Client: The site on this carboxymuconolactone decarboxylase family protein from Balneatrix alpica mixes glutamine-rich helices, charged groups, aromatic rings and a glycine-rich tail. How does a small binder satisfy both polar and greasy surfaces?

The target is: MSRFPYQQLFNSLLTPLVQLEQQLQQCSQAHPQLSFSLLELIRYRVSSLNGCAFCIDMHSKEARHHGESEQRLYGTQVWRDTPYYSALECAALEWAEALTLTEGRVDDETYQRVAAHFPGESLVHLSLAITAINSWNRLERAFKSPVGGYQVGSLG

The starting 92-residue minibinder is: GADSPEDRARLEKVLRLLEKLFALIEAGDPARRKVAVEVLREARALSQENKVKVINRAVDLAYEREMPGVGMELMYRIIFGNDEDDEKILNQ

Predicted starting complex, target first:
Amino acid sequence: MSRFPYQQLFNSLLTPLVQLEQQLQQCSQAHPQLSFSLLELIRYRVSSLNGCAFCIDMHSKEARHHGESEQRLYGTQVWRDTPYYSALECAALEWAEALTLTEGRVDDETYQRVAAHFPGESLVHLSLAITAINSWNRLERAFKSPVGGYQVGSLG
Amino acid sequence: GADSPEDRARLEKVLRLLEKLFALIEAGDPARRKVAVEVLREARALSQENKVKVINRAVDLAYEREMPGVGMELMYRIIFGNDEDDEKILNQ
Repeated sequence: MSRFPYQQLFNSLLTPLVQLEQQLQQCSQAHPQLSFSLLELIRYRVSSLNGCAFCIDMHSKEARHHGESEQRLYGTQVWRDTPYYSALECAALEWAEALTLTEGRVDDETYQRVAAHFPGESLVHLSLAITAINSWNRLERAFKSPVGGYQVGSLG
Repeated sequence: GADSPEDRARLEKVLRLLEKLFALIEAGDPARRKVAVEVLREARALSQENKVKVINRAVDLAYEREMPGVGMELMYRIIFGNDEDDEKILNQ
């Protein structure tokens, strides 16, 4: 099932990805709209778009641990047609799709709708959070970490 | 910064606590809860550079001990966690 355990390379090749996540987490206080809840919802949605089994499992469990509802997680695949998300959340979900699904262009109308909710630096931040989870998704798909073993609370 | 005496001392402490934590988890010892909270809080207080060293060590230990889930949870909690989440560990 598993391939090369690429996680052994966190102290070398993967260090820049970990540092990116740390920087984004540190900078998030400047942009209150980029809440933990929003970013975890986005990480879950992007992971589902990319078919990353490990990331879907991990981020769904973490979102639930922090109070996210099952219905909101299930609804992310049909977010346009459900009443579960704020306008801010819908804009972030739209942006996640635009930057993850590469078949088309990121057109000006999409940019304008999203930028209205995430102006300036906050949109760069959201974009980097999306690119970061995409990178993790692609690594996990390539190296197939075992799925189902992640347990919130394994430390306690 | 990472080169401050305080940051280096904290790093050394966290690395020792990580070794202890994995041993306690392996033994099923309830003392692991308090040690885990200490690791997480001390690690989050480190500079960015030294946080990465702790994450790297945690993942290496988890791999060596065949506990990859523990390593991934440690990484997640160090990057994204907060004191409120840590309190949940103590209250299990």

Consultant: Each side chain has to suit its own patch. All the structures and outcomes here come from modelling, without experimental testing.

Client: The first mutant combines A36S in the binder's helix 2 with K51R in helix 3.

Consultant: Predicted binding is improved. Binder A36 only grazes target L155, whereas serine rests against it and hydrogen-bonds to its backbone. Binder R51 turns lysine's simple contact with target Q22 into a hydrogen bond, though binder Q48 loses its bonds to target Q23 and Q26. Either swap could be responsible, and both enter the baseline.

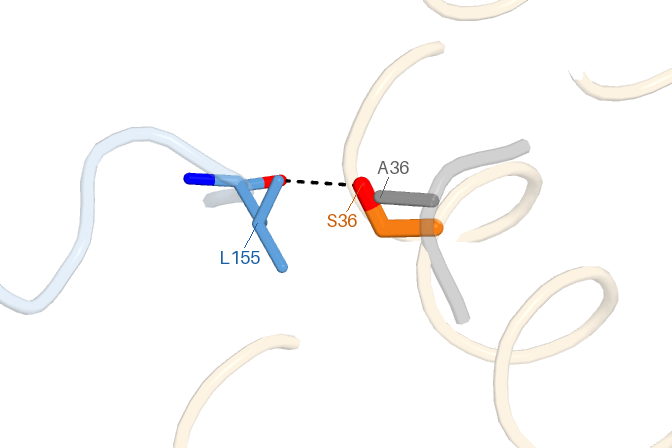
A36S beside target L155, with the old side chain gray, the new one orange and target residues blue. Each close-up shows one of several predicted models, with close polar atoms joined by dashes; the text follows the consensus of the predictions, so the two can differ.

Client: What about Q48H, in helix 3?

Consultant: Predicted affinity is lower. Histidine keeps glutamine's contact with target Q22 and adds a hydrogen bond to target Q26. However, binder R51 loses its bond to Q22 and binder Y63 leaves target P5, which may outweigh the gain.

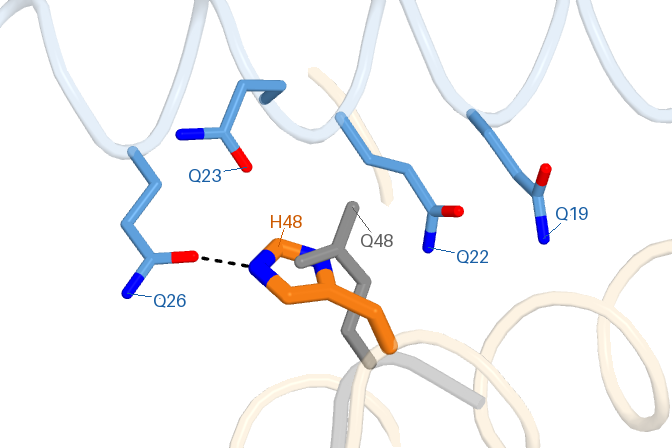
Q48H with target Q22, Q23 and Q26.

Client: And E73D, in helix 4?

Consultant: It comes out behind in the prediction. The binder's glutamate lies against target Y150, V152 and L155 and hydrogen-bonds to G153 and S154. Aspartate yields no reliable structure, but being shorter, it may put its charge too close to those hydrophobic groups.

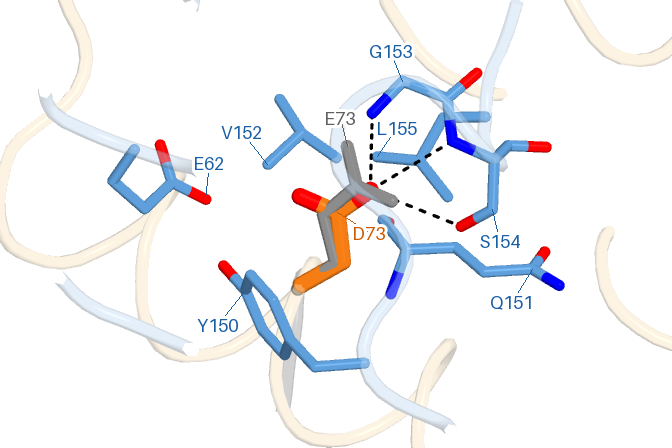
E73D with target Y150 and V152 through L155.

Client: Next door, M72Q?

Consultant: Predicted binding is essentially unchanged. Glutamine, similar in length to methionine, touches the same target rings, F54 and Y150, while contacts elsewhere come and go. The baseline keeps methionine.

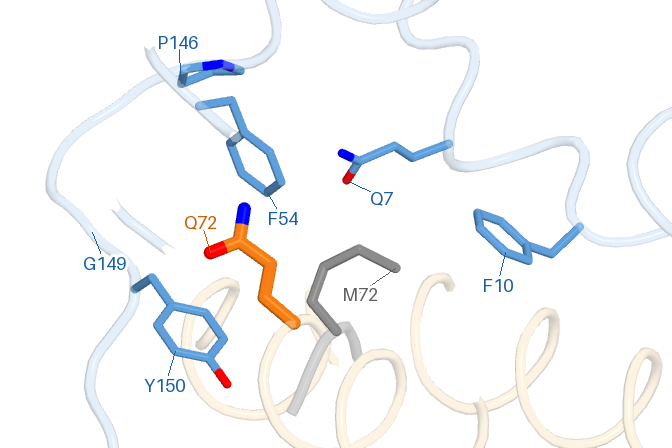
M72Q with target F54 and Y150.

Client: Suppose R51K accompanies E73D.

Consultant: That is predicted to be severely damaging. The baseline's bonds from binder R51 to target Q22 and from binder E73 to the tail are both at stake, but the mutant cannot be placed dependably. Since E73D alone costs less, the arginine may matter in this setting.

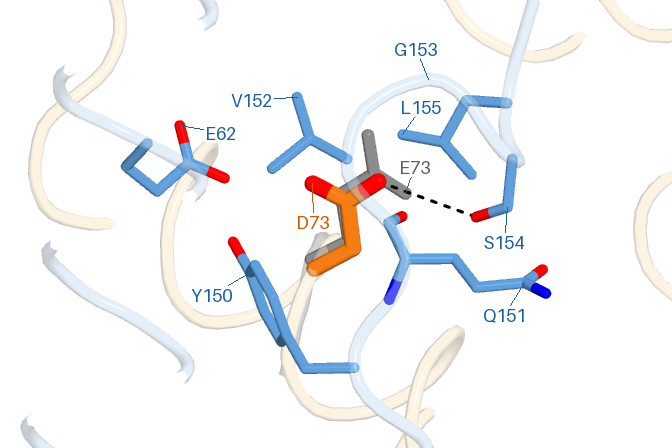
E73D with target Y150, G153, S154 and L155.

Client: How do Y76Q and R77M fare together in helix 4?

Consultant: The pair is expected to reduce affinity. Binder Y76 touches target F36, E40 and E62 and hydrogen-bonds to E40; glutamine touches only M58. Methionine trades binder R77's salt bridge with target E62 for contact with L155. Either loss could contribute.

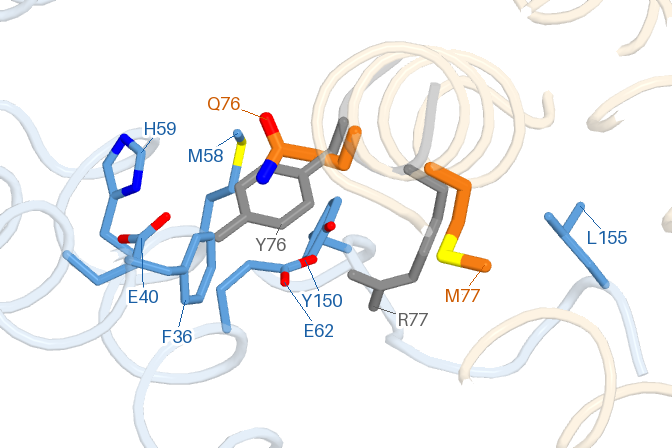
Y76Q and R77M with target F36, E40, M58, E62 and L155.

Client: Further along that helix, F80L?

Consultant: It is predicted to be tolerated, with no clear gain. The binder's phenylalanine meets target Q25 and R43, while leucine retains only Q25. A smaller hydrophobic group apparently suffices to match the baseline, which stays as it is.

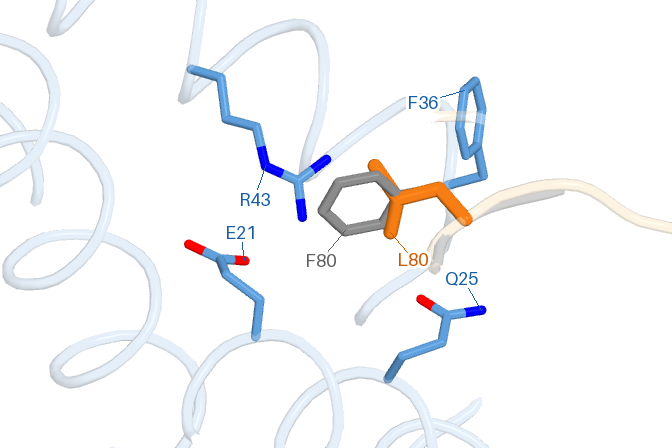
F80L with target Q25 and R43.

Client: What does R77S do by itself?

Consultant: Predicted affinity holds about level. The salt bridge to target E62 disappears and serine merely brushes target L155, while binder Y63 gains a hydrogen bond to target Q8. The bridge seems dispensable, which points toward Y76Q as the costly half of the earlier pair without proving it.

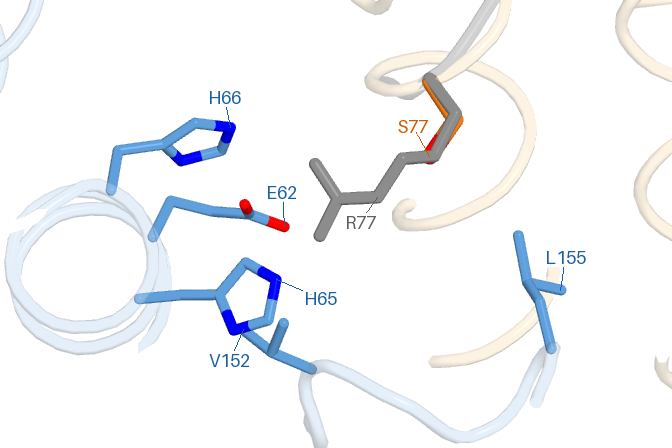
R77S with target E62 and L155.

Client: Over in helix 5, D85I?

Consultant: Predicted binding is reduced. The binder's aspartate hydrogen-bonds to target H66, whereas isoleucine can only lean on H66 and F36. Despite new contacts elsewhere, binder R51 loses its bond to target Q22 and binder I89 leaves target L155. The histidine probably prefers a polar partner.

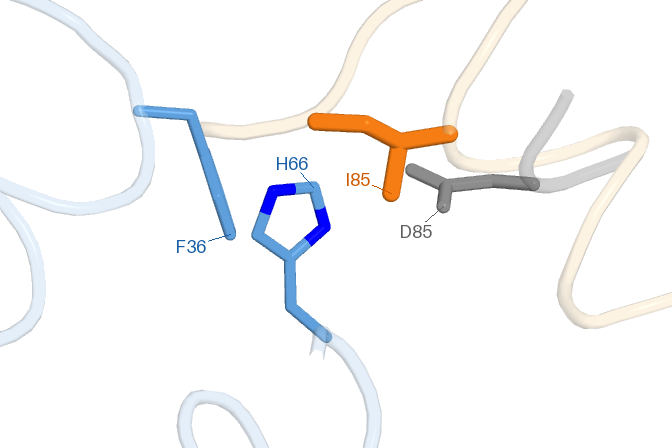
D85I with target F36 and H66.

Client: And R51K paired with E73K?

Consultant: The prediction puts it roughly even with the baseline, so neither swap is kept. Binder K51 scarcely reaches target Q22, losing arginine's bond. Binder K73 still lies along target Y150 and L155, and bonds to the backbone of V152 instead of G153 and S154. A negative charge thus appears unnecessary here, though the swaps could offset each other.

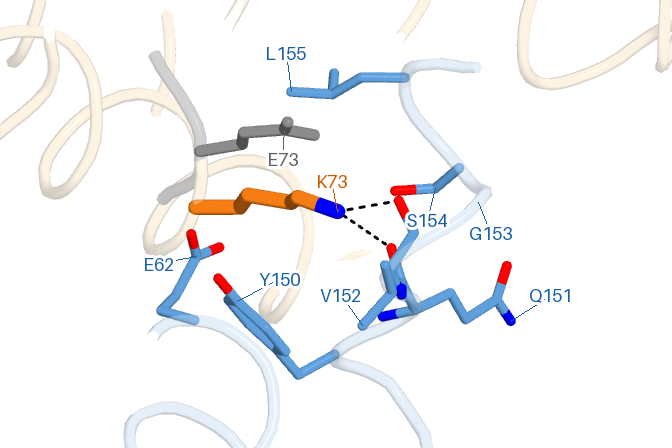
E73K with target Y150, V152 and L155.

Client: What happens with I89R, in helix 5?

Consultant: Expected affinity is about the same. Isoleucine's contact with target L155 gives way to a hydrogen bond to the backbone of target G156, while binder R32 loses its own bond there. It looks like an even exchange.

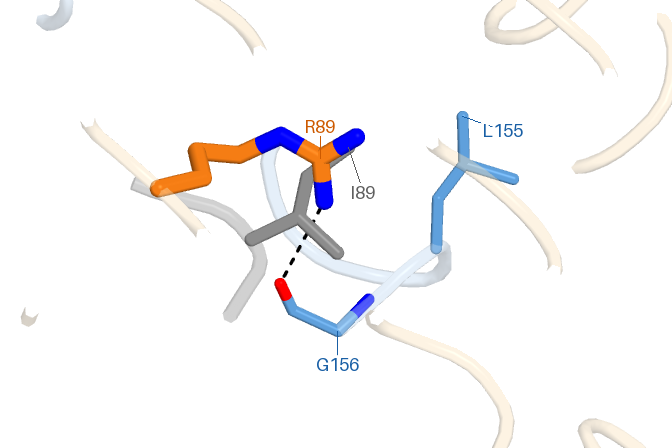
I89R with target L155 and G156.

Client: Back in helix 4, I79N?

Consultant: This mutant falls behind in the prediction. The binder's isoleucine nestles against target E21 and Q22. Asparagine hydrogen-bonds to Q22, and the binder backbone gains bonds to target Q25. Those bonds may not repay the cost of stripping water from polar groups and losing hydrophobic contact.

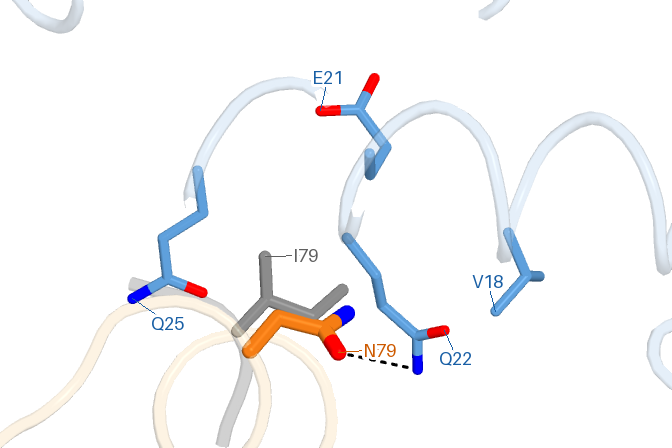
I79N with target E21, Q22 and Q25.

Client: How about Q48E with I79E?

Consultant: Predicted affinity is far lower. In the baseline, both binder residues touch target Q22, and I79 also touches target E21. The mutant has no trustworthy arrangement. Repulsion between E79 and E21 is plausible, but neither swap is tested alone.

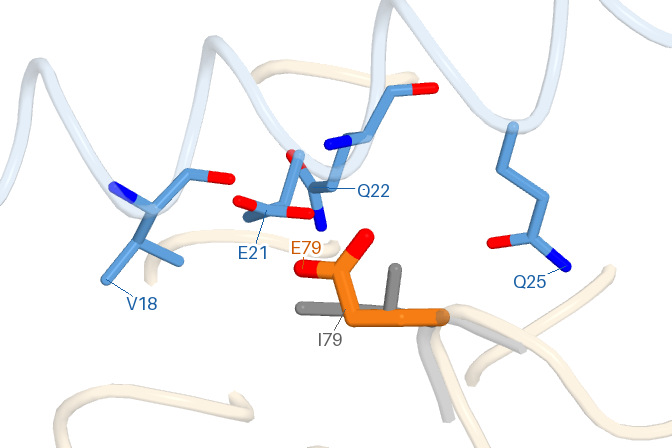
I79E with target E21, Q22 and Q25.

Client: And Y76R with F80N?

Consultant: Together they are predicted to be damaging. They remove the binder rings that meet target F36, E40 and E62 on one hand and Q25 and R43 on the other. The new contacts are too uncertain to describe, so lost aromatic surface is only a possible explanation.

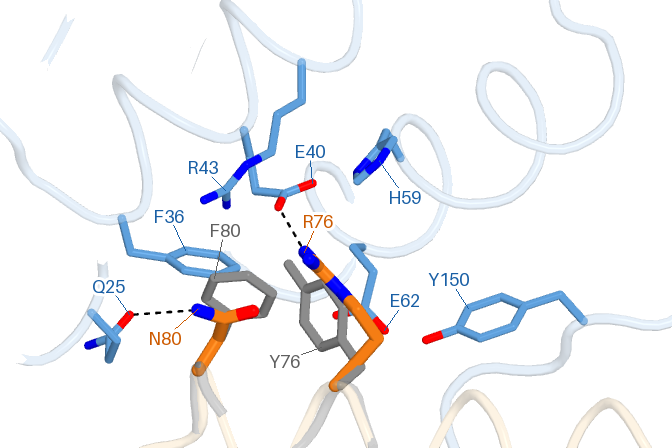
Y76R and F80N with target Q25, F36, E40, R43 and E62.

Client: In helix 2, R33K?

Consultant: Predicted binding hardly moves. Lysine touches target G156 just as arginine does, so either long, positive side chain seems adequate. Arginine stays in the baseline.

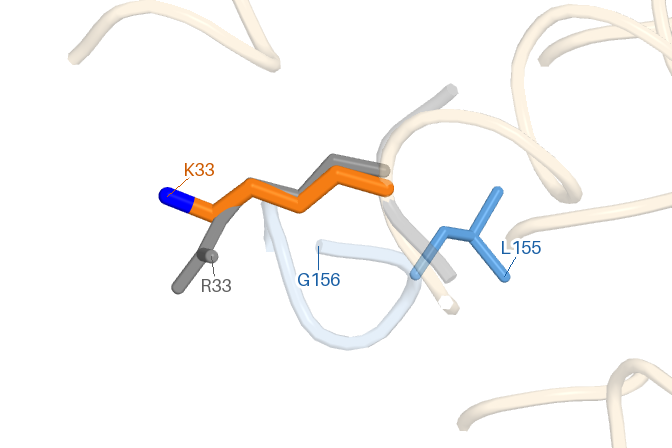
R33K with target L155 and G156.

Client: What about E73L?

Consultant: It is expected to enhance affinity greatly, and joins the baseline. Leucine keeps the contacts with target Y150, V152 and L155 and gives up glutamate's hydrogen bonds. Binder R32 moves its backbone bond from target G156 to S154 and now touches L155. I infer that this patch chiefly wants hydrocarbon: glutamate and lysine offer some along with a charge, aspartate offers less, and leucine covers it uncharged.

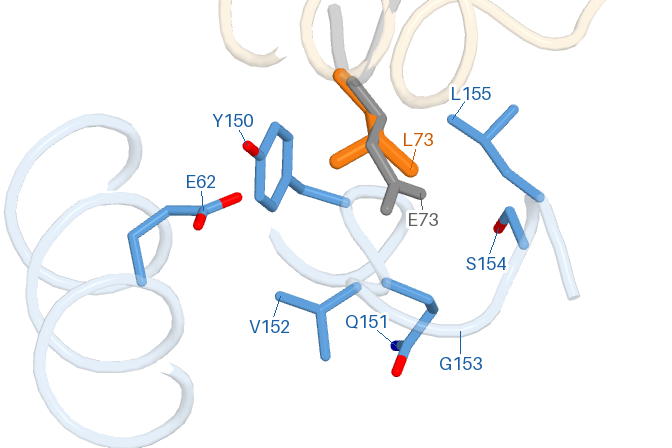
E73L with target Y150, V152 and L155.

Client: And F80Y on that baseline?

Consultant: The mutant comes out ahead in the prediction and becomes the baseline. Phenylalanine touches target E21, Q25 and R43; tyrosine hydrogen-bonds to E21 and R43 while lying against Q25 and F36. Binder Y76 also gains a bond to R43. The hydroxyl probably helps by satisfying charged neighbours without sacrificing the ring.

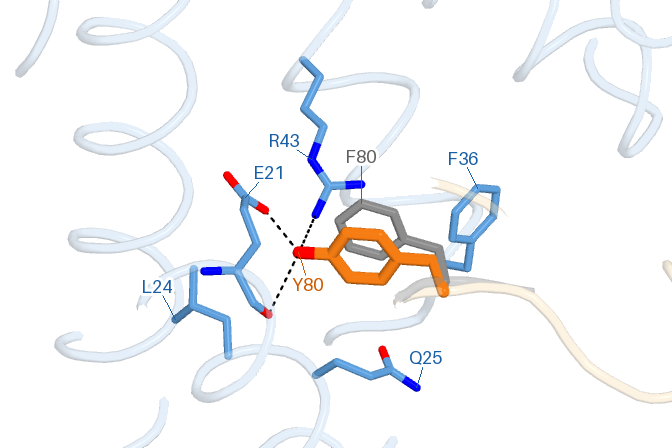
F80Y with target E21, Q25, F36 and R43.

Client: What of R33F?

Consultant: Binding is predicted to be reduced. Phenylalanine touches target S154 instead of G156, and binder S36, L74 and I89 all lose their hold on target L155. A rigid ring may disturb the tail where arginine and lysine do not.

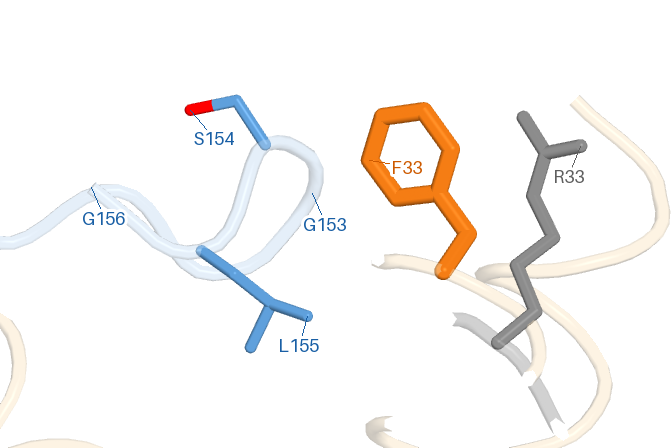
R33F with target S154, L155 and G156.

Client: Which design is best overall?

Consultant: The one carrying A36S, K51R, E73L and F80Y. It comes out far ahead of the start in the prediction, with a confidently modelled interface.

Its sequence is: GADSPEDRARLEKVLRLLEKLFALIEAGDPARRKVSVEVLREARALSQENRVKVINRAVDLAYEREMPGVGMLLMYRIIYGNDEDDEKILNQ

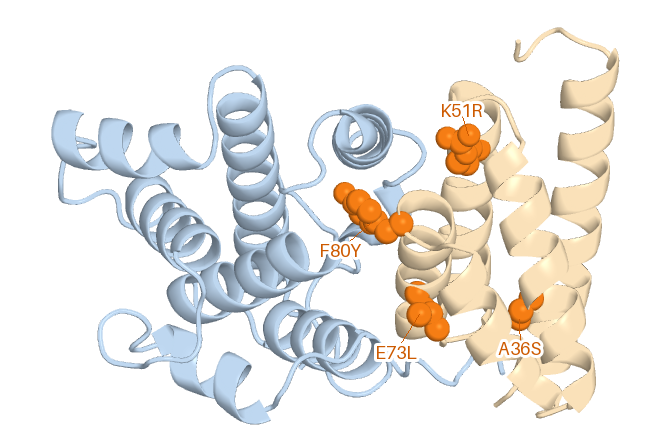
The final complex, with the target pale blue, the binder pale orange and side chains that differ from the start as orange spheres.

Client: So what does this target want from a binder?

Consultant: The predictions favor an interface carried by helix 4: leucine at binder position 73 against target Y150, V152 and L155, a hydrophobic residue at 79, and tyrosine at 80 bonding to target E21 and R43. Tyrosine at 76 looks worth keeping, though it is only replaced in pairs. Around that core they favor glutamine at 48, aspartate at 85 for target H66, and, as a pair, S36 and R51 for the target's L155 backbone and Q22. Binder positions 72, 77 and 89 accept some substitution.

They disfavor aspartate at 73, phenylalanine at 33, histidine at 48, isoleucine at 85 and asparagine at 79, and probably an acid there too. Added hydrogen bonds look most useful when the surrounding hydrophobic contact survives.